Researcher: This site mixes greasy side chains, charged groups and the backbone of a strand, and a binder must repay the cost of stripping water from whichever it covers. The target is a DUF5678 domain-containing protein from a Planctomycetota bacterium.

Target sequence: MISAEFRANRQNFPEAELEKYRGHWVAFRADGRSIIAHAATIEDLQQRLAEQSHKPDEVVVERVLDEDSCLGAEEL

Starting nanobody, numbered sequentially along the chain: QVQLVESGGGLVQTGDSLRLSCAASGRTDSILTMGWFRQAPGKERELVAAIDLLFGNTYYADFAKGRFTISRDNAKNMLYLRMSSLKPEDTAVYYCAASRYSMLSPNPRDYDYWGQGTQVTVSS

In silico complex, binder last:
Amino acid sequence: MISAEFRANRQNFPEAELEKYRGHWVAFRADGRSIIAHAATIEDLQQRLAEQSHKPDEVVVERVLDEDSCLGAEEL
Amino acid sequence: QVQLVESGGGLVQTGDSLRLSCAASGRTDSILTMGWFRQAPGKERELVAAIDLLFGNTYYADFAKGRFTISRDNAKNMLYLRMSSLKPEDTAVYYCAASRYSMLSPNPRDYDYWGQGTQVTVSS
């Protein structure tokens, strides 16, 4: 279950660090303090998490949105 | 932007079954958790069931166990709640909710998107 600690740490997570993973999927520690894995596709991330033996309750996964896609992708 | 639209609510009798549907549209590729909440008159909105799209975990509130089943059709971007053995106590507005996080939560504040709700009324 998502914790108050995750919420606080995720809200304060450095934007510059997240920018490194734009368009990628990331796995945070359940407390939200660090990114422990990332991949270009959700399938690759799932494989990497399984290889590292991470339990579902030890991570929180999200996609890092490609916000600057407005520069080139607004043809959508 | 994600839109969620519930359907399938209505007036039924004690012991009946009902299937709620939730259609998701928009930028749904980032949604990793979906769930159903309900709110009865004079009560707080409470989690009924949730499903994690990445790990396949499900959660059911105690009142739902054995009677309700959450399921998803990824190809159609649909979430379902099959409710059986309905009781007057199940009368509520039922809401579909979605989160960009893979981890389940009973707390409504952790869900990024919400439908408008569908009324379920169970008469004796």

Modeller: The structures here are computed, so every effect on binding is a prediction rather than a measurement. Each variant is compared with the parent sequence, the best design so far. All edits are in the binder.

Researcher: Does F55M/N107F cost us anything in binding?

Modeller: Yes, predicted binding falls sharply. In the parent, Phe55 of CDR2 rests on the target's Pro56 and Val59, while Asn107 of CDR3 only grazes target Arg7. The variant cannot be placed reliably. Flexible methionine may be a poor substitute for a flat ring, but the added bulk at 107 could also be responsible.

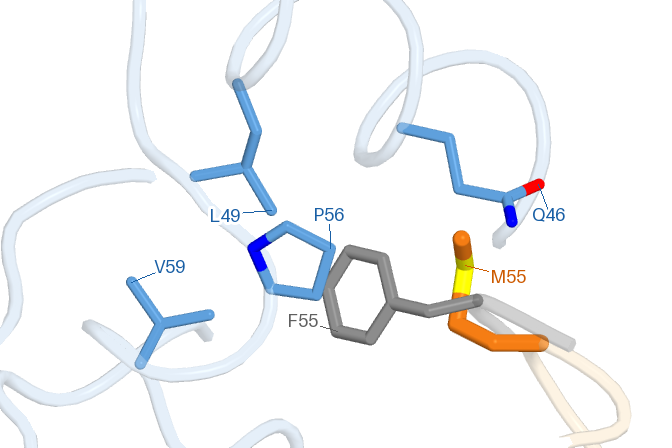
F55M near target Gln46, Leu49, Pro56 and Val59, with the old side chain gray, the new one orange and target residues blue. These views use one predicted model apiece and draw its polar contacts as dashes; the text goes by what most predictions agree on, which may be fewer bonds.

Researcher: How does Y59L/D110L alter recognition of the target?

Modeller: Predicted recognition is much worse, with no dependable pose. Tyr59 in CDR2 lies against target Met1, and Asp110 in CDR3 touches target Ile2 and forms a salt bridge with Arg7. Leucine supplies neither a ring nor a charge, and either loss could matter.

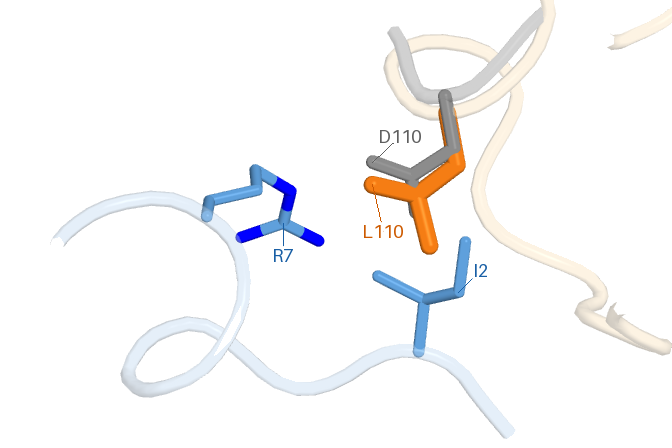
D110L by target Ile2 and Arg7, overlaid on the parent's pose.

Researcher: What does F55L/S102I do to the strength of the complex?

Modeller: It weakens the modelled complex greatly, leaving no trustworthy arrangement. Ser102 in CDR3 pairs backbone to backbone with target Val61 and makes a further hydrogen bond to that residue's backbone. Isoleucine has no hydroxyl and may crowd this close approach, though Phe55 loses its ring at the same time.

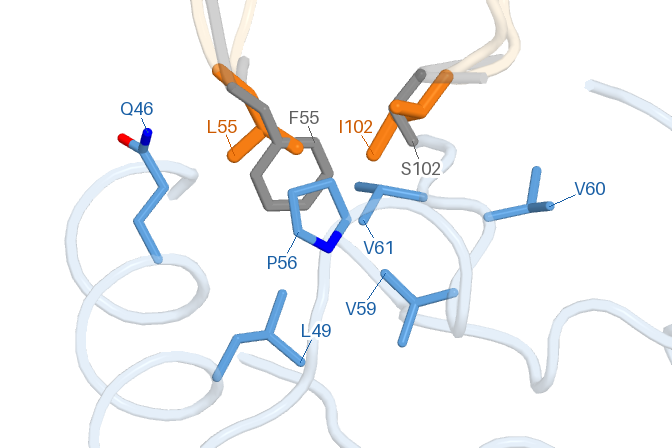
S102I and F55L near target Pro56, Val59, Val60 and Val61, overlaid on the parent's pose.

Researcher: Would L32I/L54F bind better or worse than the parent sequence?

Modeller: Worse, by prediction. In CDR1, Ile32 keeps leucine's contacts with target Trp25 and Val61 and adds Glu62. In CDR2, Phe54 keeps target Ile42, Gln46 and Val61 and reaches Leu45 and Leu49. Binder Arg27 also gains a salt bridge to target Glu67, and Phe55 reaches Val61. However, binder Tyr59, Met103 and Leu104 lose their respective contacts with Met1, Asp57 and the Ile2 backbone. The binder may be shifting, gaining on one side at the other's expense.

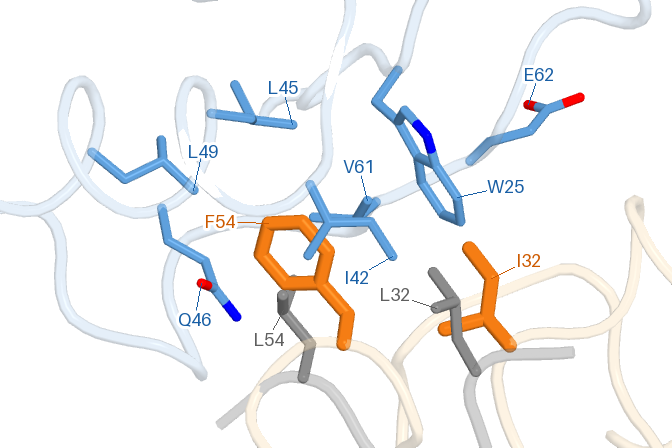
L54F and L32I among target Trp25, Ile42, Leu45, Gln46, Leu49 and Val61.

Researcher: True or false: M103T binds less tightly than the parent sequence.

Modeller: True, it is predicted to bind far less tightly, and no convincing pose emerges. Met103 in CDR3 touches target Met1, Ile2, Asp57 and Val60, linking the N-terminus to the strand region. Short, polar threonine probably cannot span that space.

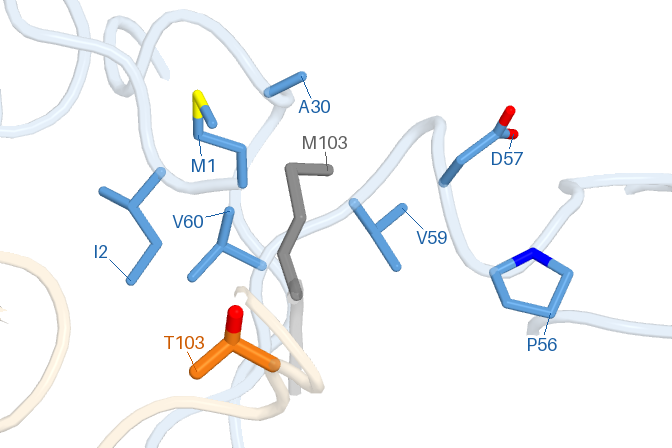
M103T near target Met1, Ile2, Asp57 and Val60.

Researcher: Before I order L54I/M103L, does it hurt binding?

Modeller: Yes, predicted binding suffers badly, and the binder's placement is uncertain. Both edits stay hydrophobic but change shape. Isoleucine branches nearer the backbone than Leu54, which sits against target Ile42, Gln46 and Val61, and leucine is shorter and more forked than Met103. Greasiness alone seems insufficient at one or both positions.

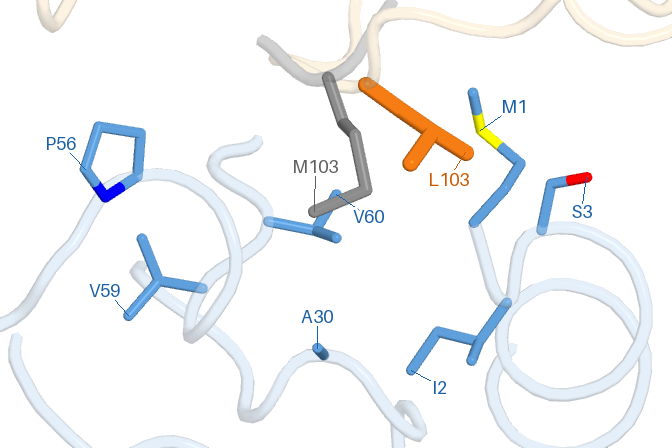
M103L near target Met1, Ile2, Pro56 and Val60.

Researcher: Is there a price for P106S?

Modeller: No, it gains predicted binding and becomes the parent sequence. Pro106 in CDR3 leans on target Met1, whereas serine only brushes it. Reduced contact does not explain a gain; perhaps removing proline's ring lets the loop settle more comfortably.

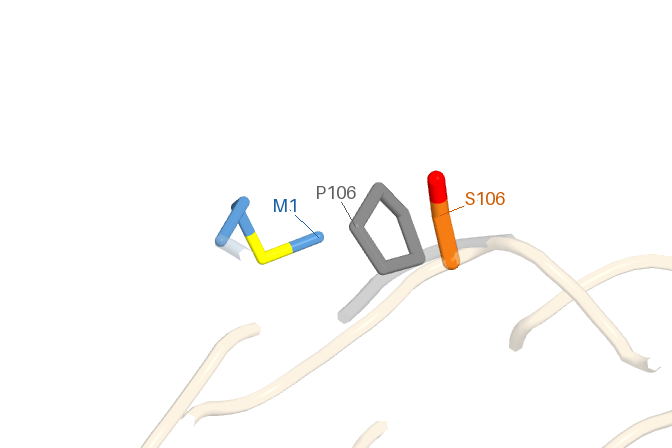
P106S beside target Met1.

Researcher: How does R100Y/R109W change recognition?

Modeller: It worsens greatly in the prediction. Both positions are in CDR3. Arg100 lies against target Leu65, but tyrosine only skims Val61 and Glu62. Trp109 removes a positive charge beside target Arg7 and makes a backbone hydrogen bond with it. That looks helpful, so suspicion falls on losing Arg100, although tryptophan's bulk cannot be excluded.

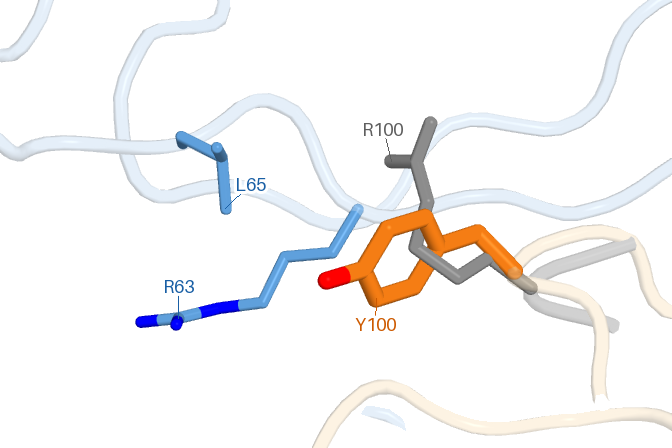
R100Y near target Arg63 and Leu65.

Researcher: What does L32I/N107E do to the complex?

Modeller: It is predicted to weaken it severely, which the contacts do not explain. Ile32 still touches target Trp25 and Val61, and Glu107 lies against Arg7 as asparagine does in this parent, without a salt bridge. Isoleucine may fit less well despite having the same neighbours, but the pair cannot settle that.

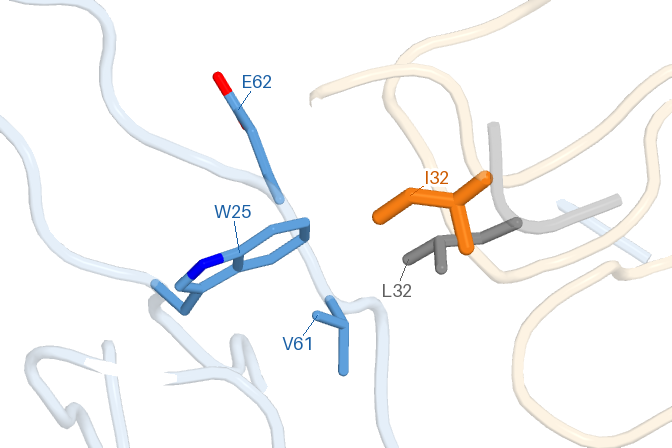
L32I beside target Trp25, Val61 and Glu62.

Researcher: Would L32Y/L54I bind better or worse than the parent sequence?

Modeller: Far worse in the model, with no reliable docking. These two binder leucines share target Val61, with Leu32 also meeting Trp25 and Leu54 meeting Ile42 and Gln46. A large polar ring or an earlier branch could each spoil that joint packing.

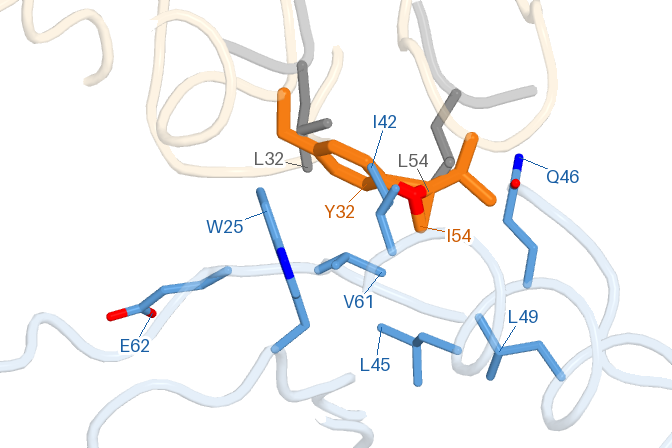
L54I and L32Y near target Trp25, Ile42, Gln46 and Val61.

Researcher: True or false: I31V/D112A binds less tightly than the parent sequence.

Modeller: False, it is predicted to bind more tightly, and both edits carry forward. Neither position 31 in CDR1 nor 112 in CDR3 holds a steady target contact, before or after. Yet binder Arg100 gains a salt bridge with target Glu62 and a hydrogen bond to the Arg63 backbone. Removing Asp112's charge might free that arginine to face the target, though neither edit is tested alone.

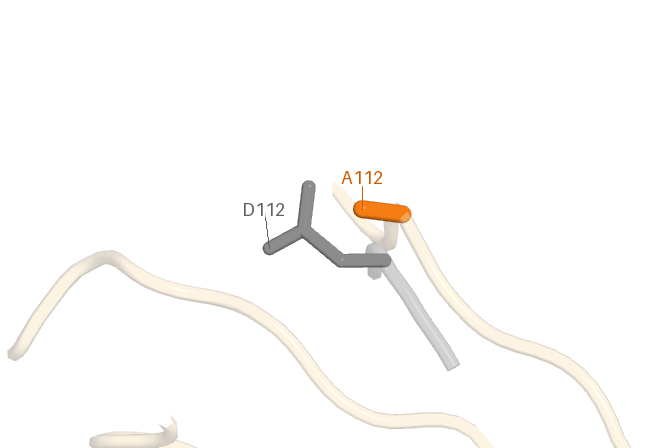
D112A, with no target residue close enough to be drawn.

Researcher: Before L32V goes on the order sheet, does it hurt binding?

Modeller: Yes, the predicted loss is large. Valine keeps target Trp25 but no longer reaches Val61. This single edit suggests that leucine's reach and shape are needed to bridge the two, consistent with the poor showing of the variants carrying isoleucine or tyrosine here.

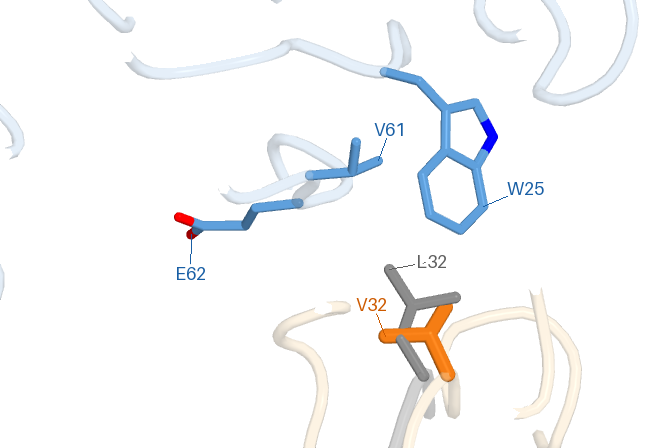
L32V near target Trp25, Val61 and Glu62.

Researcher: Does M103T/L104P cost us any binding?

Modeller: Yes, predicted binding drops. Thr103 retains target Met1 and Ile2 and hydrogen-bonds to the Val59 backbone, but gives up Asp57 and Val60. Pro104 preserves leucine's backbone bond with Ile2, presumably through its carbonyl. Binder Arg100 also loses its Glu62 salt bridge, and Asp110 its Ile2 contact. The drop is milder than for M103T alone, but the parent differs too, so proline cannot be credited.

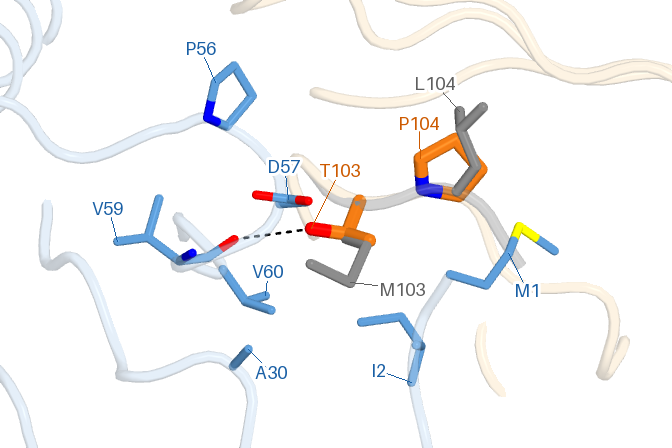
M103T and L104P near target Met1, Ile2, Asp57, Val59 and Val60.

Researcher: How does N107S/R109E affect recognition?

Modeller: Predicted recognition is about unchanged, so the parent stays. Glu109 replaces a like-charge encounter with a salt bridge to target Arg7, while Ser107 touches Arg7 less than asparagine does. The new ion pair may barely repay the cost of shedding water, or the edits may cancel.

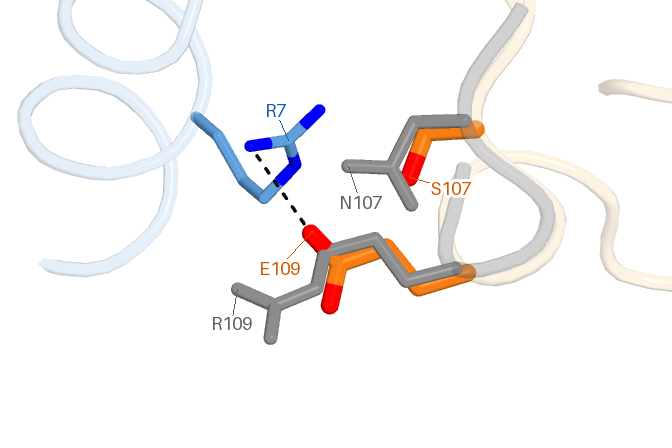
R109E and N107S beside target Arg7.

Researcher: What does N107S alone do to the strength of the complex?

Modeller: Nothing notable is predicted, and it is not kept. Serine again makes only glancing contact with target Arg7. That argues against cancellation and suggests that the charge reversal at binder position 109 also contributes little.

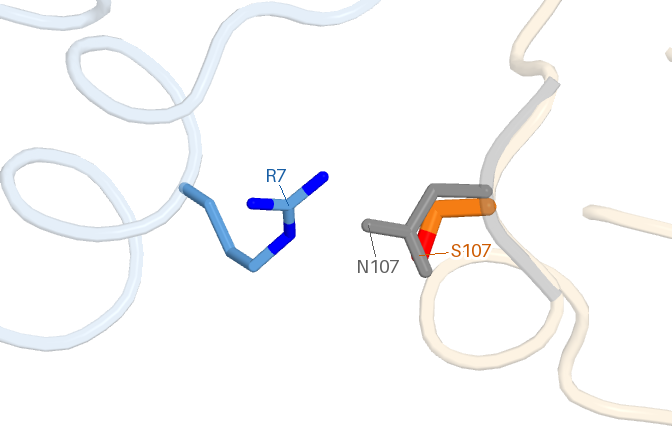
N107S beside target Arg7.

Researcher: Would T33S/D52S bind better or worse than the parent sequence?

Modeller: Better, by prediction, and it becomes the parent sequence. Neither position 33 in CDR1 nor 52 in CDR2 steadily touches the target in either form, so contacts offer no explanation. Smaller, neutral side chains might help nearby binder residues Leu32 and Leu54 settle, but the credit belongs to the pair.

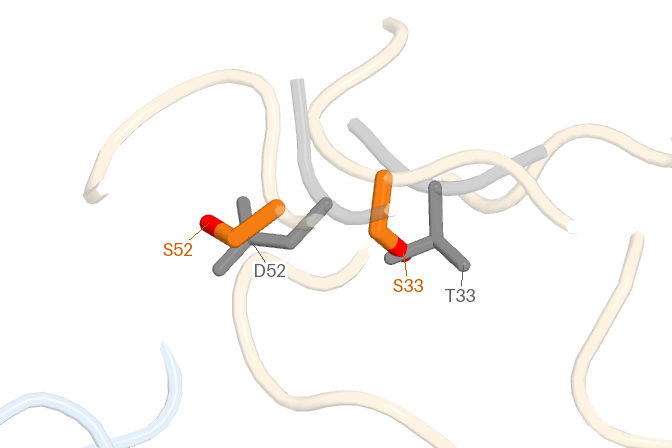
T33S and D52S, with no target residue near enough to be drawn.

Researcher: True or false: R27I/M103L binds less tightly than the parent sequence.

Modeller: True, far less tightly in the prediction, and the binder adopts a different pose. Arg27 in CDR1 only grazes target Ser69, Cys70 and Ala73, and isoleucine makes no steady contact. Leu103 leaves methionine's site for target Ile42, Gln46 and Val61, the patch Leu54 occupies in the parent. This fits a role for Met103 in fixing the orientation, though R27I may contribute.

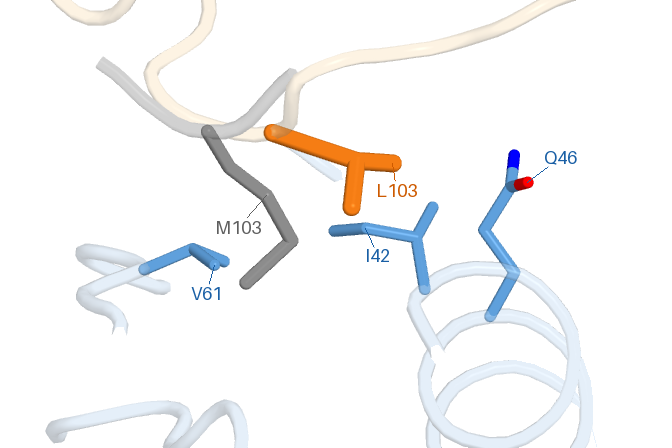
M103L by target Ile42, Gln46 and Val61, with the parent binder overlaid on the variant's pose.

Researcher: Before I order N107D, does it hurt binding?

Modeller: No, it is predicted to be essentially neutral, and the parent stays. Aspartate turns a faint contact with target Arg7 into packing and a salt bridge. Binder Asp110 already pairs with that arginine, which may leave little for a second acid to gain.

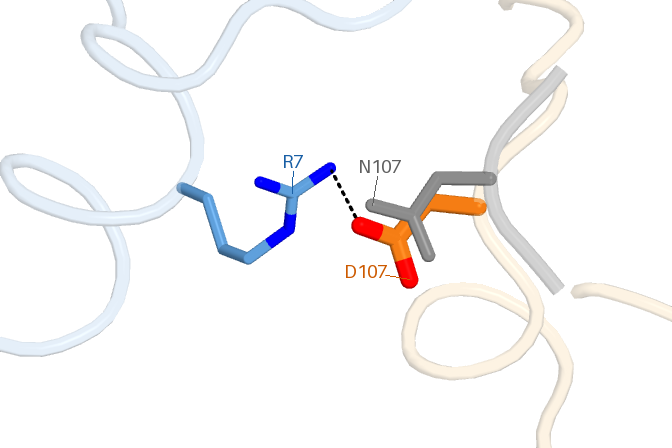
N107D beside target Arg7.

Researcher: Which design comes out best overall?

Modeller: The one carrying I31V/T33S/D52S/P106S/D112A. It is predicted to bind far better than the start, with a confidently modelled interface.

Final sequence: QVQLVESGGGLVQTGDSLRLSCAASGRTDSVLSMGWFRQAPGKERELVAAISLLFGNTYYADFAKGRFTISRDNAKNMLYLRMSSLKPEDTAVYYCAASRYSMLSSNPRDYAYWGQGTQVTVSS

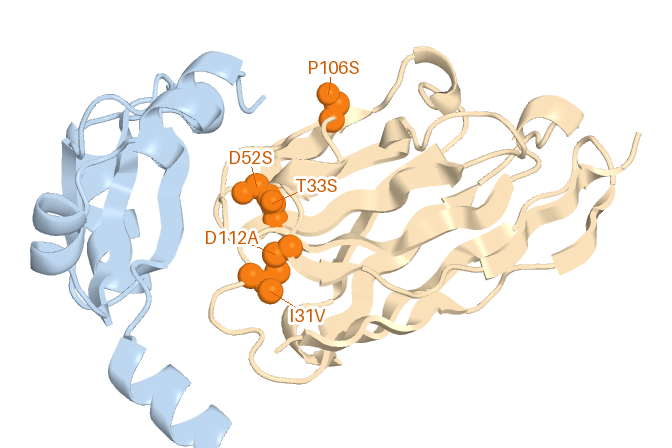
The whole final complex, with the target pale blue, the binder pale orange and side chains that differ from the start as orange spheres.

Researcher: So what does this target want from a binder?

Modeller: The predictions favor closely fitted hydrophobic side chains around a backbone pairing. The firmest evidence, from single edits, is for binder Leu32 bridging target Trp25 and Val61, and for long, unbranched Met103 spanning Met1, Ile2, Asp57 and Val60.

Paired edits give weaker support for keeping binder Leu54 against Ile42, Gln46 and Val61, aromatic Phe55 on Pro56 and Val59, Tyr59 on Met1, and small, polar Ser102 at the Val61 backbone. The same goes for the charges: Arg100 facing target Glu62, and Asp110 facing Arg7. Binder Tyr101 covers target Ile2, Phe6, Val60 and Glu62 but is never varied, and Leu104 supplies a backbone bond to Ile2.

The predictions discourage shortening or reshaping those hydrophobic side chains, and offer little reward for extra salt bridges to Arg7. They favor leaving the central contacts intact and using smaller, uncharged residues at supporting loop positions, here 106 and the pairs 31/112 and 33/52.